User: A methionine on one of the target's helices lies against several binder side chains at once. The target is an Activator of Hsp90 ATPase homologue 1/2-like C-terminal domain-containing protein from a Euryarchaeota archaeon, and the binder is a 63-residue minibinder.

Target: MEENILKEVARERRLTKIIDSPPDKVFNAWIDPLQLRAWWGPHDFTSREVMIEPRVGGKFSVEMEDEDGRIFPMRGVFHEFQEPSRLVFTTSVIYDPDGRPLEALNTIIFNGKEGGTEVVWAWKAIDPAPTAIVSVALMGFDKVTTDSLSRLSELMTRVSI

Starting binder: DIEEDDKKVVKNIKKIAKKSKDEKLYEKVSEKLDNFDKFKFGQVFELIKLIVEYKDVFIEELE

Structure prediction before any mutation:
Amino acid sequence: MEENILKEVARERRLTKIIDSPPDKVFNAWIDPLQLRAWWGPHDFTSREVMIEPRVGGKFSVEMEDEDGRIFPMRGVFHEFQEPSRLVFTTSVIYDPDGRPLEALNTIIFNGKEGGTEVVWAWKAIDPAPTAIVSVALMGFDKVTTDSLSRLSELMTRVSI
Amino acid sequence: DIEEDDKKVVKNIKKIAKKSKDEKLYEKVSEKLDNFDKFKFGQVFELIKLIVEYKDVFIEELE
Repeated sequence: MEENILKEVARERRLTKIIDSPPDKVFNAWIDPLQLRAWWGPHDFTSREVMIEPRVGGKFSVEMEDEDGRIFPMRGVFHEFQEPSRLVFTTSVIYDPDGRPLEALNTIIFNGKEGGTEVVWAWKAIDPAPTAIVSVALMGFDKVTTDSLSRLSELMTRVSI
Repeated sequence: DIEEDDKKVVKNIKKIAKKSKDEKLYEKVSEKLDNFDKFKFGQVFELIKLIVEYKDVFIEELE
């Protein structure tokens, strides 16, 4: 019973936030390395190095640093790139010393609303990540995305051009 | 409901640790989960590291 519950836990999460900026500006904050560095990640992490190749097949790369100074390279590839409405890209983080990655597919939808943008961030674990690891990672998803989208919203206020 | 799913995950991790009959593992898991705050990402990462450290208990049973 307990084992079946873990196997039945969804391998994905979705968060929606309204950002008070037009879709083209919000979209650009995801593909401009200088902007992404300023808003990406939870409060207890910082982003050091960001490399974005803004096209299908282009690289997505962020070096996140935790409170203890440990570096977590997050790397991926854009699968879809539809400016200014949709991004789909992978992210991969190594959680196991033996090199086993946690890989996820991120789908970001930018829906125009009057004067702003509804951002939908869907995260889905990609096999073969073990269900136990995915289940715990999903519990952290709210923190990562809520903090990131809050920081993005604040950035959009400062970058009014 | 996301909050109910999270509670189920926490509950099942504890149960798996208990079924392993490794008393040190169960104590470690219980300590981390009794004070767990999913909004502190460091605690999420620490739990992932514990599961990886005891992967024979958590991962093989789920794969």

How do they meet?

Model: That methionine is Met139. The binder's first helix touches it and the target's N-terminal helix, while its third helix covers target Ile133, Val136 and nearby aromatics. Every structure and every gain, loss or tie here is a computed estimate, not a measurement. Each trial makes replacements in the incumbent, the best binder so far.

User: Is Val9→Tyr, Asn12→Lys, Phe36→Ile and Phe58→Ile beneficial, detrimental or neutral?

Model: Detrimental, by prediction, with no reliable pose. Binder Val9 and Phe36 both rest on target Met139, so reshaping them may spoil that fit, though no single replacement can be blamed.

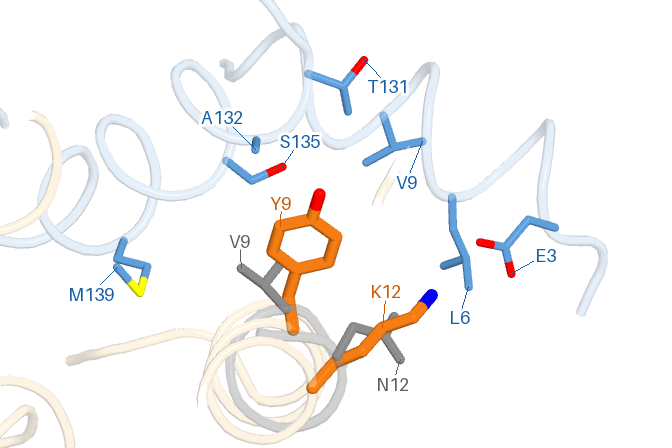
Val9→Tyr and Asn12→Lys near target Leu6 and Met139, with old side chains gray, new ones orange and target residues blue. Here and below, any dashes link polar atoms that lie close in one sampled model; the text counts only contacts that most of the models share.

User: Do Ile2→Leu, Lys19→Phe, Phe45→Glu and Phe58→His tend to improve or spoil binding?

Model: They are predicted to spoil it badly, leaving the pose uncertain. Binder Phe45 lies against target Phe72, and a charged glutamate is probably a poor partner for that ring.

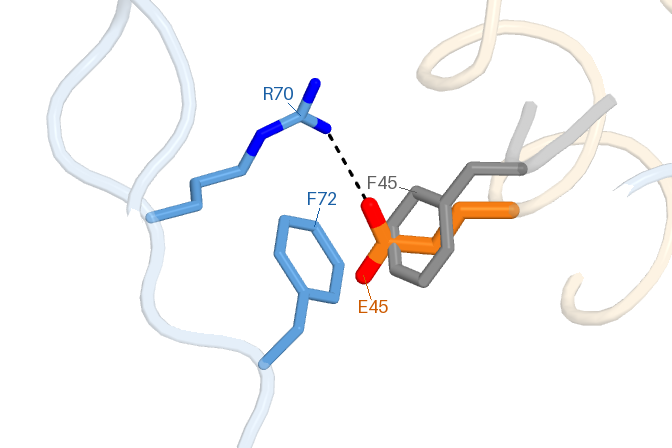
Phe45→Glu beside target Arg70 and Phe72.

User: Would Phe41→Tyr, Leu47→Arg and Ile48→Leu bind better or worse?

Model: Neither; the prediction is about the same, in a shifted pose. Tyr41 keeps target Phe45 and Val144 and adds Met64 and Phe141. Arg47 trades packing on target Val136 for hydrogen bonds to the backbone of Ala137 and Met139. Leu48 reaches target Leu102 but leaves Ile133 and Val136. Gains and losses may cancel.

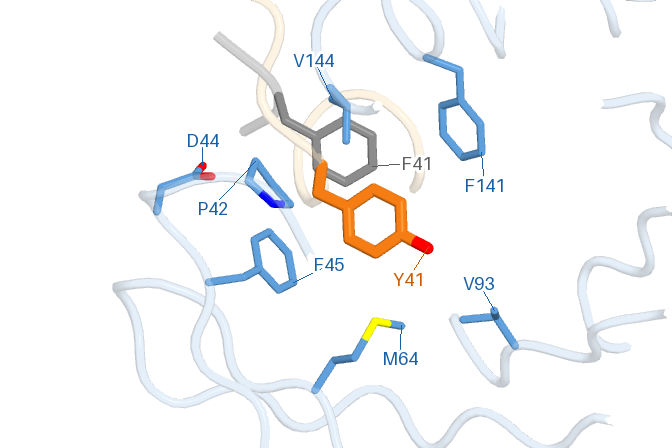
Phe41→Tyr among target Phe45, Met64, Phe141 and Val144.

User: Describe binding with Val9→Ile, Asn12→Gln and Phe58→His.

Model: It is predicted to be far weaker, with no dependable placement. Binder Val9 nestles among target Val9, Ser135 and Met139, where extra bulk may not fit, but Phe58 is again replaced alongside it.

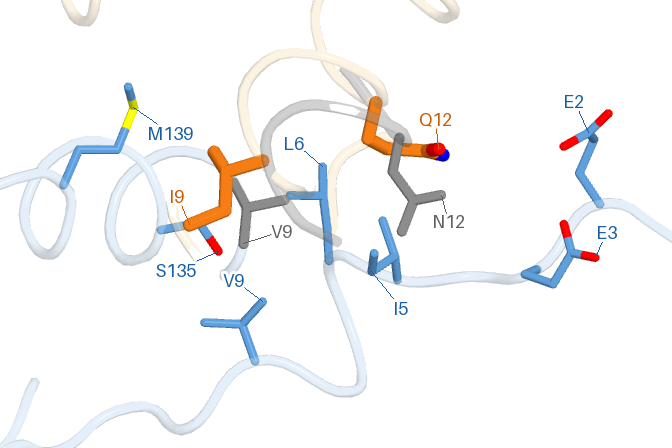
Val9→Ile and Asn12→Gln near target Ile5, Leu6 and Met139.

User: Which label suits Phe36→Tyr, Phe41→Leu and Ile51→Trp?

Model: Strongly detrimental in the model, which cannot settle on a pose. Tryptophan may be too large where binder Ile51 meets target Ile133. The other replacements alter rings touching target Met139 and Phe45.

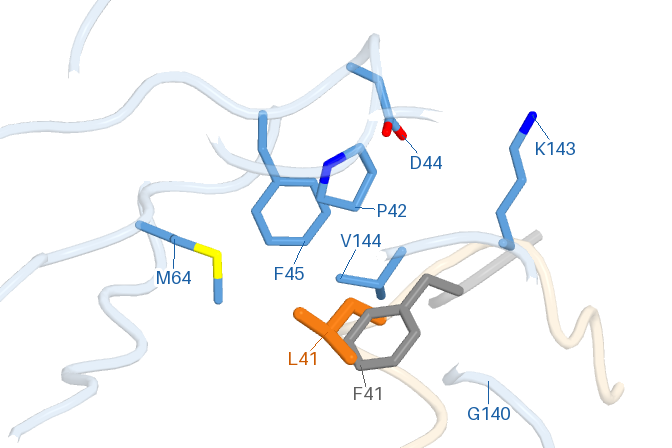
Phe41→Leu near target Phe45, Met64 and Val144.

User: Do Ile13→Ala, Lys15→Arg and Val52→Gln help or hurt?

Model: They seem to do neither in the predictions. The pose shifts, and Gln52 meets target Ile133 instead of Tyr95 and Asp96. Binder Ile13 only grazes the target and Lys15 has no lasting contact, so there is probably little to lose.

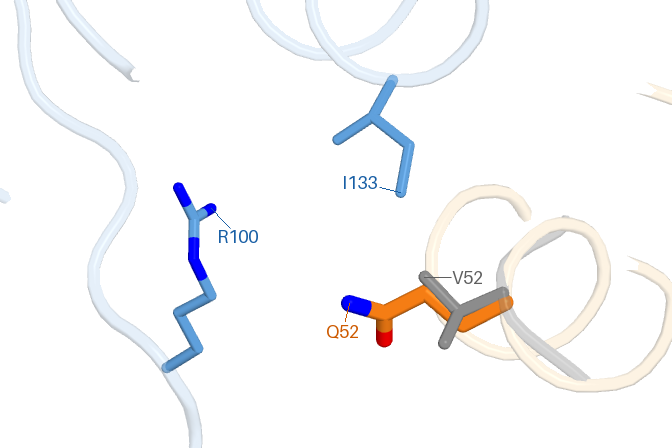
Val52→Gln near target Arg100 and Ile133, with the old binder overlaid on the new pose.

User: Better or worse with Lys8→Glu, Asn12→Tyr, Phe45→Tyr and Glu63→Gly?

Model: Predicted worse than the incumbent. Tyr45 keeps target Phe72, adds Val93 and hydrogen-bonds to the Ile94 backbone. However, Gly63 gives up a salt bridge to target Arg100, binder residue 12 leaves target Ile5, and binder Ile48 leaves Ile133. A new hydrogen bond does not guarantee a net gain.

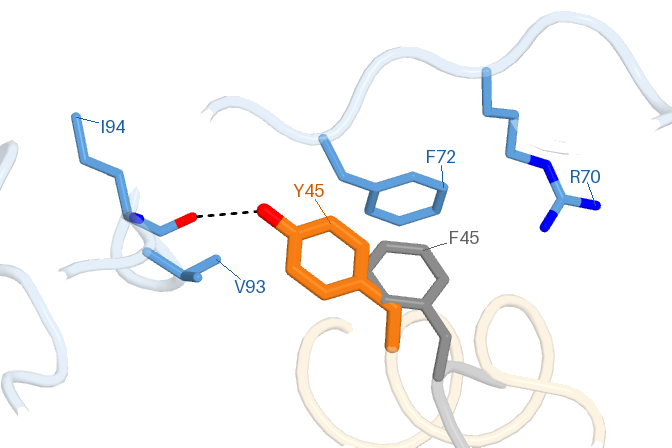
Phe45→Tyr beside target Phe72, Val93 and Ile94.

User: How does Lys15→Phe, Val52→Ile and Phe58→Val compare?

Model: Modelled binding is much weaker, and the pose is unresolved. Binder Val52 gains just one carbon beside target Tyr95, and Phe58 only brushes target Ala132, so the contacts hardly explain it.

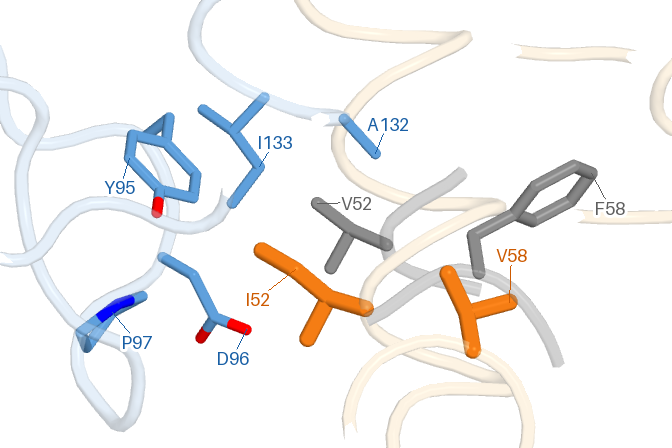
Val52→Ile and Phe58→Val near target Tyr95 and Ala132.

User: What label fits Ile13→Thr, Lys38→Arg and Phe58→His?

Model: Strongly detrimental, as computed, with no trustworthy pose. All three binder positions merely skim the target. Phe58 might support the binder's own fold, which interface contacts would not reveal.

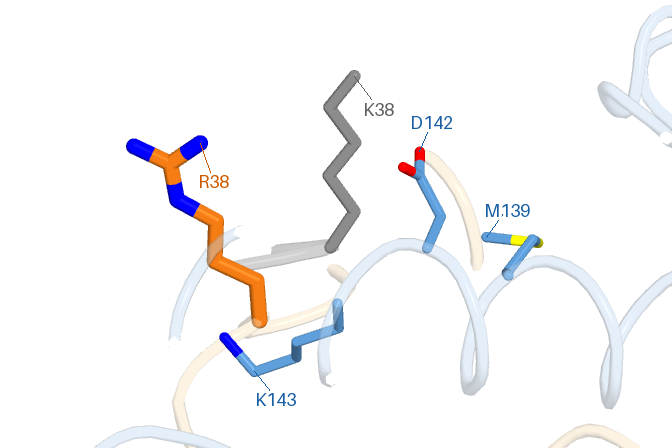
Lys38→Arg near target Met139, Asp142 and Lys143.

User: Do Asn12→Pro, Leu62→Phe and Glu63→Ala improve binding or spoil it?

Model: They are expected to spoil it severely, and no clear pose emerges. Proline lacks the backbone NH that a helix needs, so it may distort the binder's first helix. Alanine also cannot pair with target Arg100.

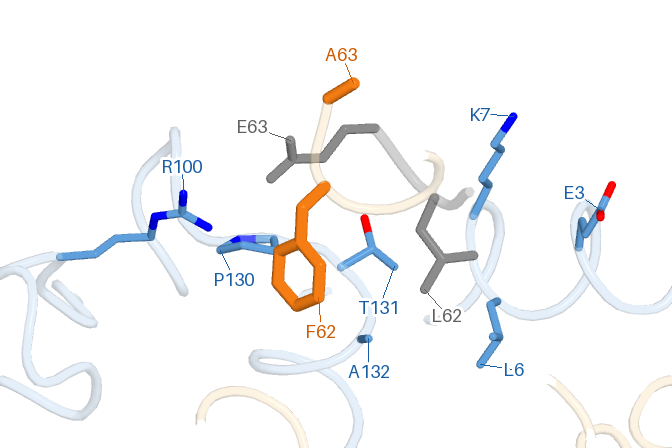
Leu62→Phe and Glu63→Ala near target Arg100 and Pro130, with the variant overlaid on the earlier pose.

User: Would Asn12→Gln, Lys19→Leu, Phe58→His and Glu63→Tyr be better or worse?

Model: Far worse in the prediction, without a reliable pose. The salt bridge to target Arg100 is forfeited and the binder's Phe58 turns more polar; either could contribute.

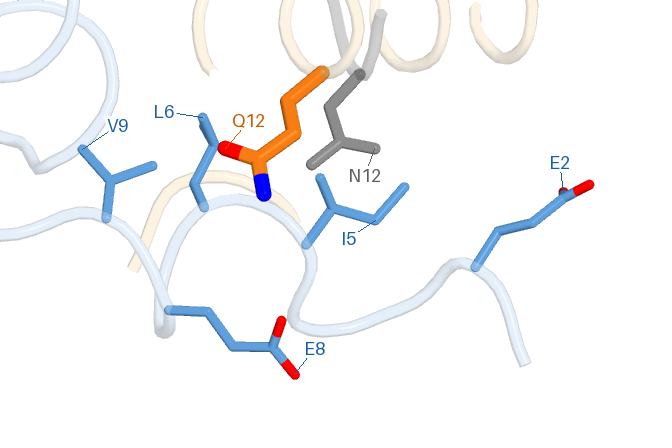
Asn12→Gln near target Ile5 and Leu6.

User: Describe the variant with Ile13→Thr, Lys55→Pro and Glu63→Pro.

Model: It is predicted to bind far more weakly, with its position in doubt. Binder Lys55 has no lasting target contact, but proline there could kink the third helix, which carries much of the interface.

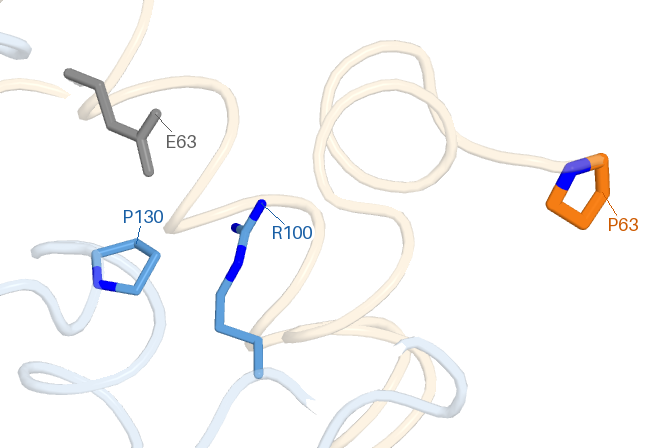
Glu63→Pro near target Arg100 and Pro130, with the variant overlaid on the earlier pose.

User: Beneficial, detrimental or neutral for Asp6→Trp, Asn12→Leu, Val44→Lys and Val52→Tyr?

Model: Predicted detrimental, with no firm pose. Lysine brings charge where binder Val44 touches the nonpolar target Val136. That, or the bulky new rings, may outweigh removing an acid from beside target Asp142.

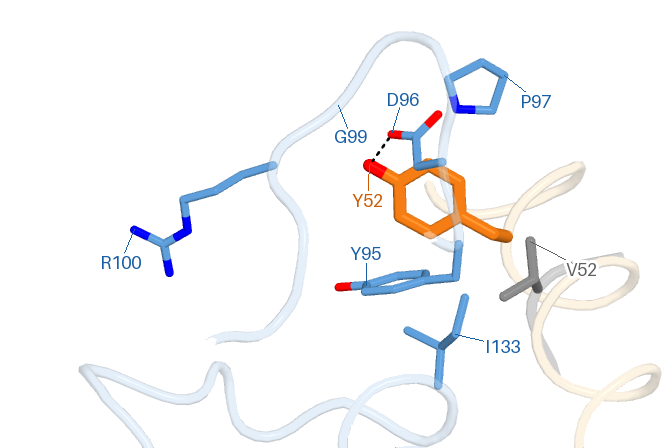
Val52→Tyr near target Tyr95, Asp96 and Ile133.

User: Do Val9→Phe, Val52→Pro and Phe58→Tyr tend to help or harm?

Model: The model expects great harm and finds no convincing pose. Phenylalanine may crowd target Ser135 and Met139, while proline again interrupts the binder's third helix.

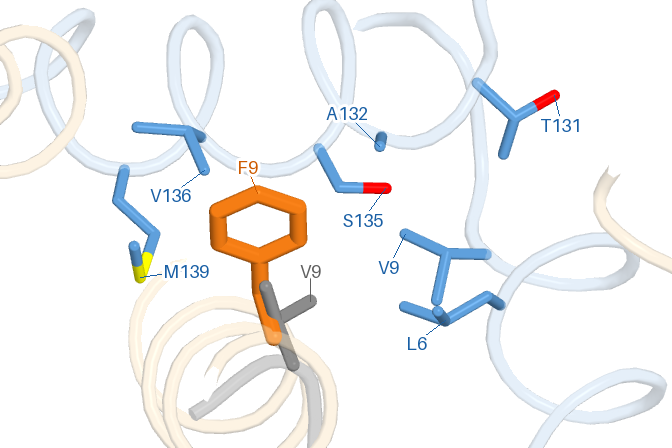
Val9→Phe near target Ser135 and Met139, with the variant overlaid on the earlier pose.

User: Is Asn12→Ile, Phe39→Tyr and Phe41→Leu better or worse?

Model: About the same, by prediction, so the starting binder remains the incumbent. Ile12 adds target Glu2, Tyr39 stays on Lys143, and Leu41 keeps target Phe45 while swapping Val144 for Gly140. Since leucine is tolerated here, the earlier loss involving it may owe more to Phe36→Tyr or Ile51→Trp.

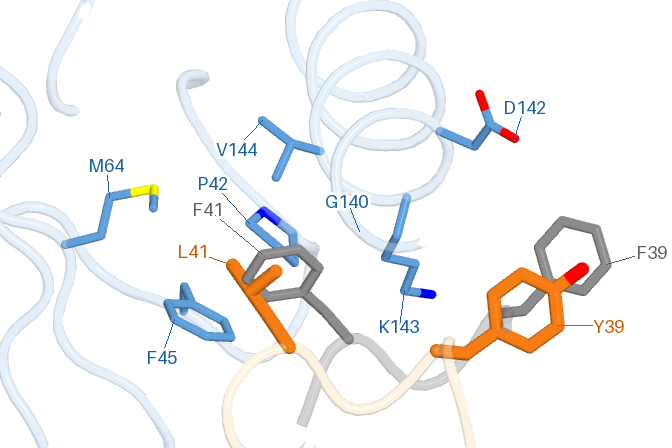
Phe41→Leu and Phe39→Tyr near target Phe45, Gly140 and Lys143.

User: How does binding compare with Gly42→Thr, Val44→Ile and Ile59→Glu?

Model: It is predicted to be tighter, and this becomes the incumbent. Threonine reaches target Asp66, Arg70 and Phe72, where glycine has no steady contact. Ile44 extends from target Val136 to Met139 and Gly140, and Glu59 stays on Pro130. Filling unused space is a plausible reason, though no replacement is tested alone.

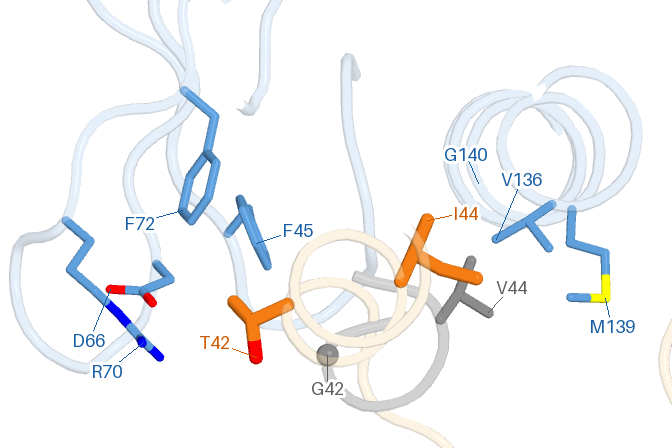
Gly42→Thr and Val44→Ile near target Asp66, Phe72, Val136 and Met139.

User: Which label goes to Asp6→His, Leu25→Phe, Ile48→Leu and Ile51→Val?

Model: Beneficial, as modelled, and all four carry forward. The incumbent's Asp6 pairs with target Arg13 but sits near the like charge of Asp142. Histidine gives up that salt bridge and hydrogen-bonds to Asp142, probably easing repulsion. Leu48 adds target Tyr95, Leu102 and Ile133, while Val51 moves from Ala132 and Val136 to Ile133. Binder Phe25 stays off the interface.

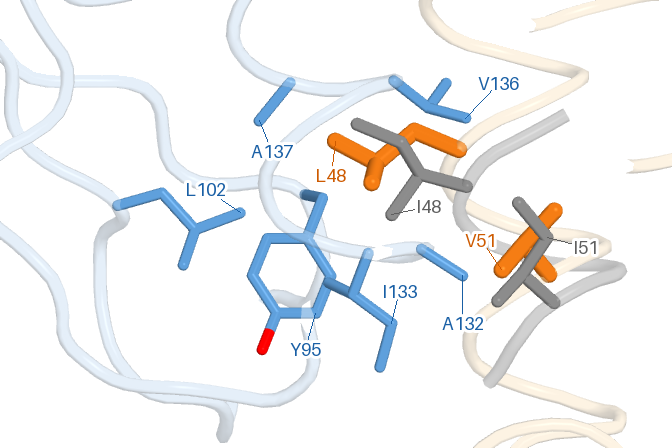
Ile48→Leu and Ile51→Val near target Tyr95, Leu102, Ile133 and Val136.

User: Do Asn12→Ser, Phe39→Ser and Glu63→Gln improve or spoil binding?

Model: They tend to improve it in the predictions, and are kept. Ser12 still touches target Leu6. Residue 39 exchanges packing on target Met139 for a hydrogen bond from its backbone to Lys143, and binder Thr42 now hydrogen-bonds to target Asp66. These polar contacts may explain the gain. The incumbent's Glu63 already lacks its salt bridge, so glutamine probably costs little.

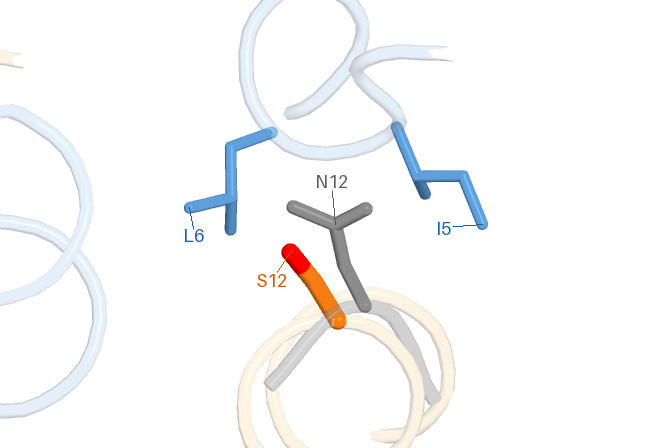
Asn12→Ser beside target Ile5 and Leu6.

User: Which design is best overall?

Model: This latest one, combining the replacements from the last three trials. It is predicted to bind far better than the start, with a confidently modelled interface.

Final binder: DIEEDHKKVVKSIKKIAKKSKDEKFYEKVSEKLDNFDKSKFTQIFELLKLVVEYKDVFEEELQ

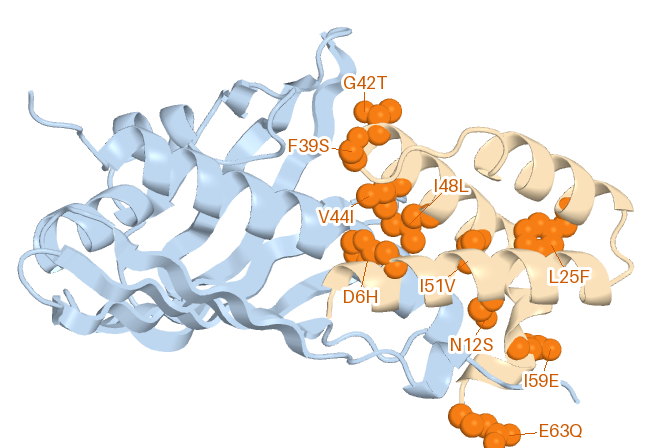
The final complex, with the target pale blue, the binder pale orange and side chains that differ from the start as orange spheres.

User: What does this target want from a binder?

Model: The predictions favor nonpolar coverage of target Ile133, Val136 and Met139, supplied by binder Val9, Phe36, Ile44, Leu47, Leu48 and Val51. Binder Phe41 fills the patch around target Phe45 and Val144, where tyrosine or leucine can also be tolerated. Binder Phe45 and Val52 cover target Phe72 and Tyr95.

Around that core, they favor polar partners: binder His6 for target Asp142, Thr42 for Asp66, and Asp5 and Glu46 for Arg13 and Arg70. Serine suits binder positions 12 and 39.

They argue against prolines within the helices, charge at binder positions 44 and 45, and extra bulk at 9 or 51. They also favor keeping Phe58, since every variant replacing it fares worse despite its light contact. Because replacements always come in groups, each of these preferences is an inference.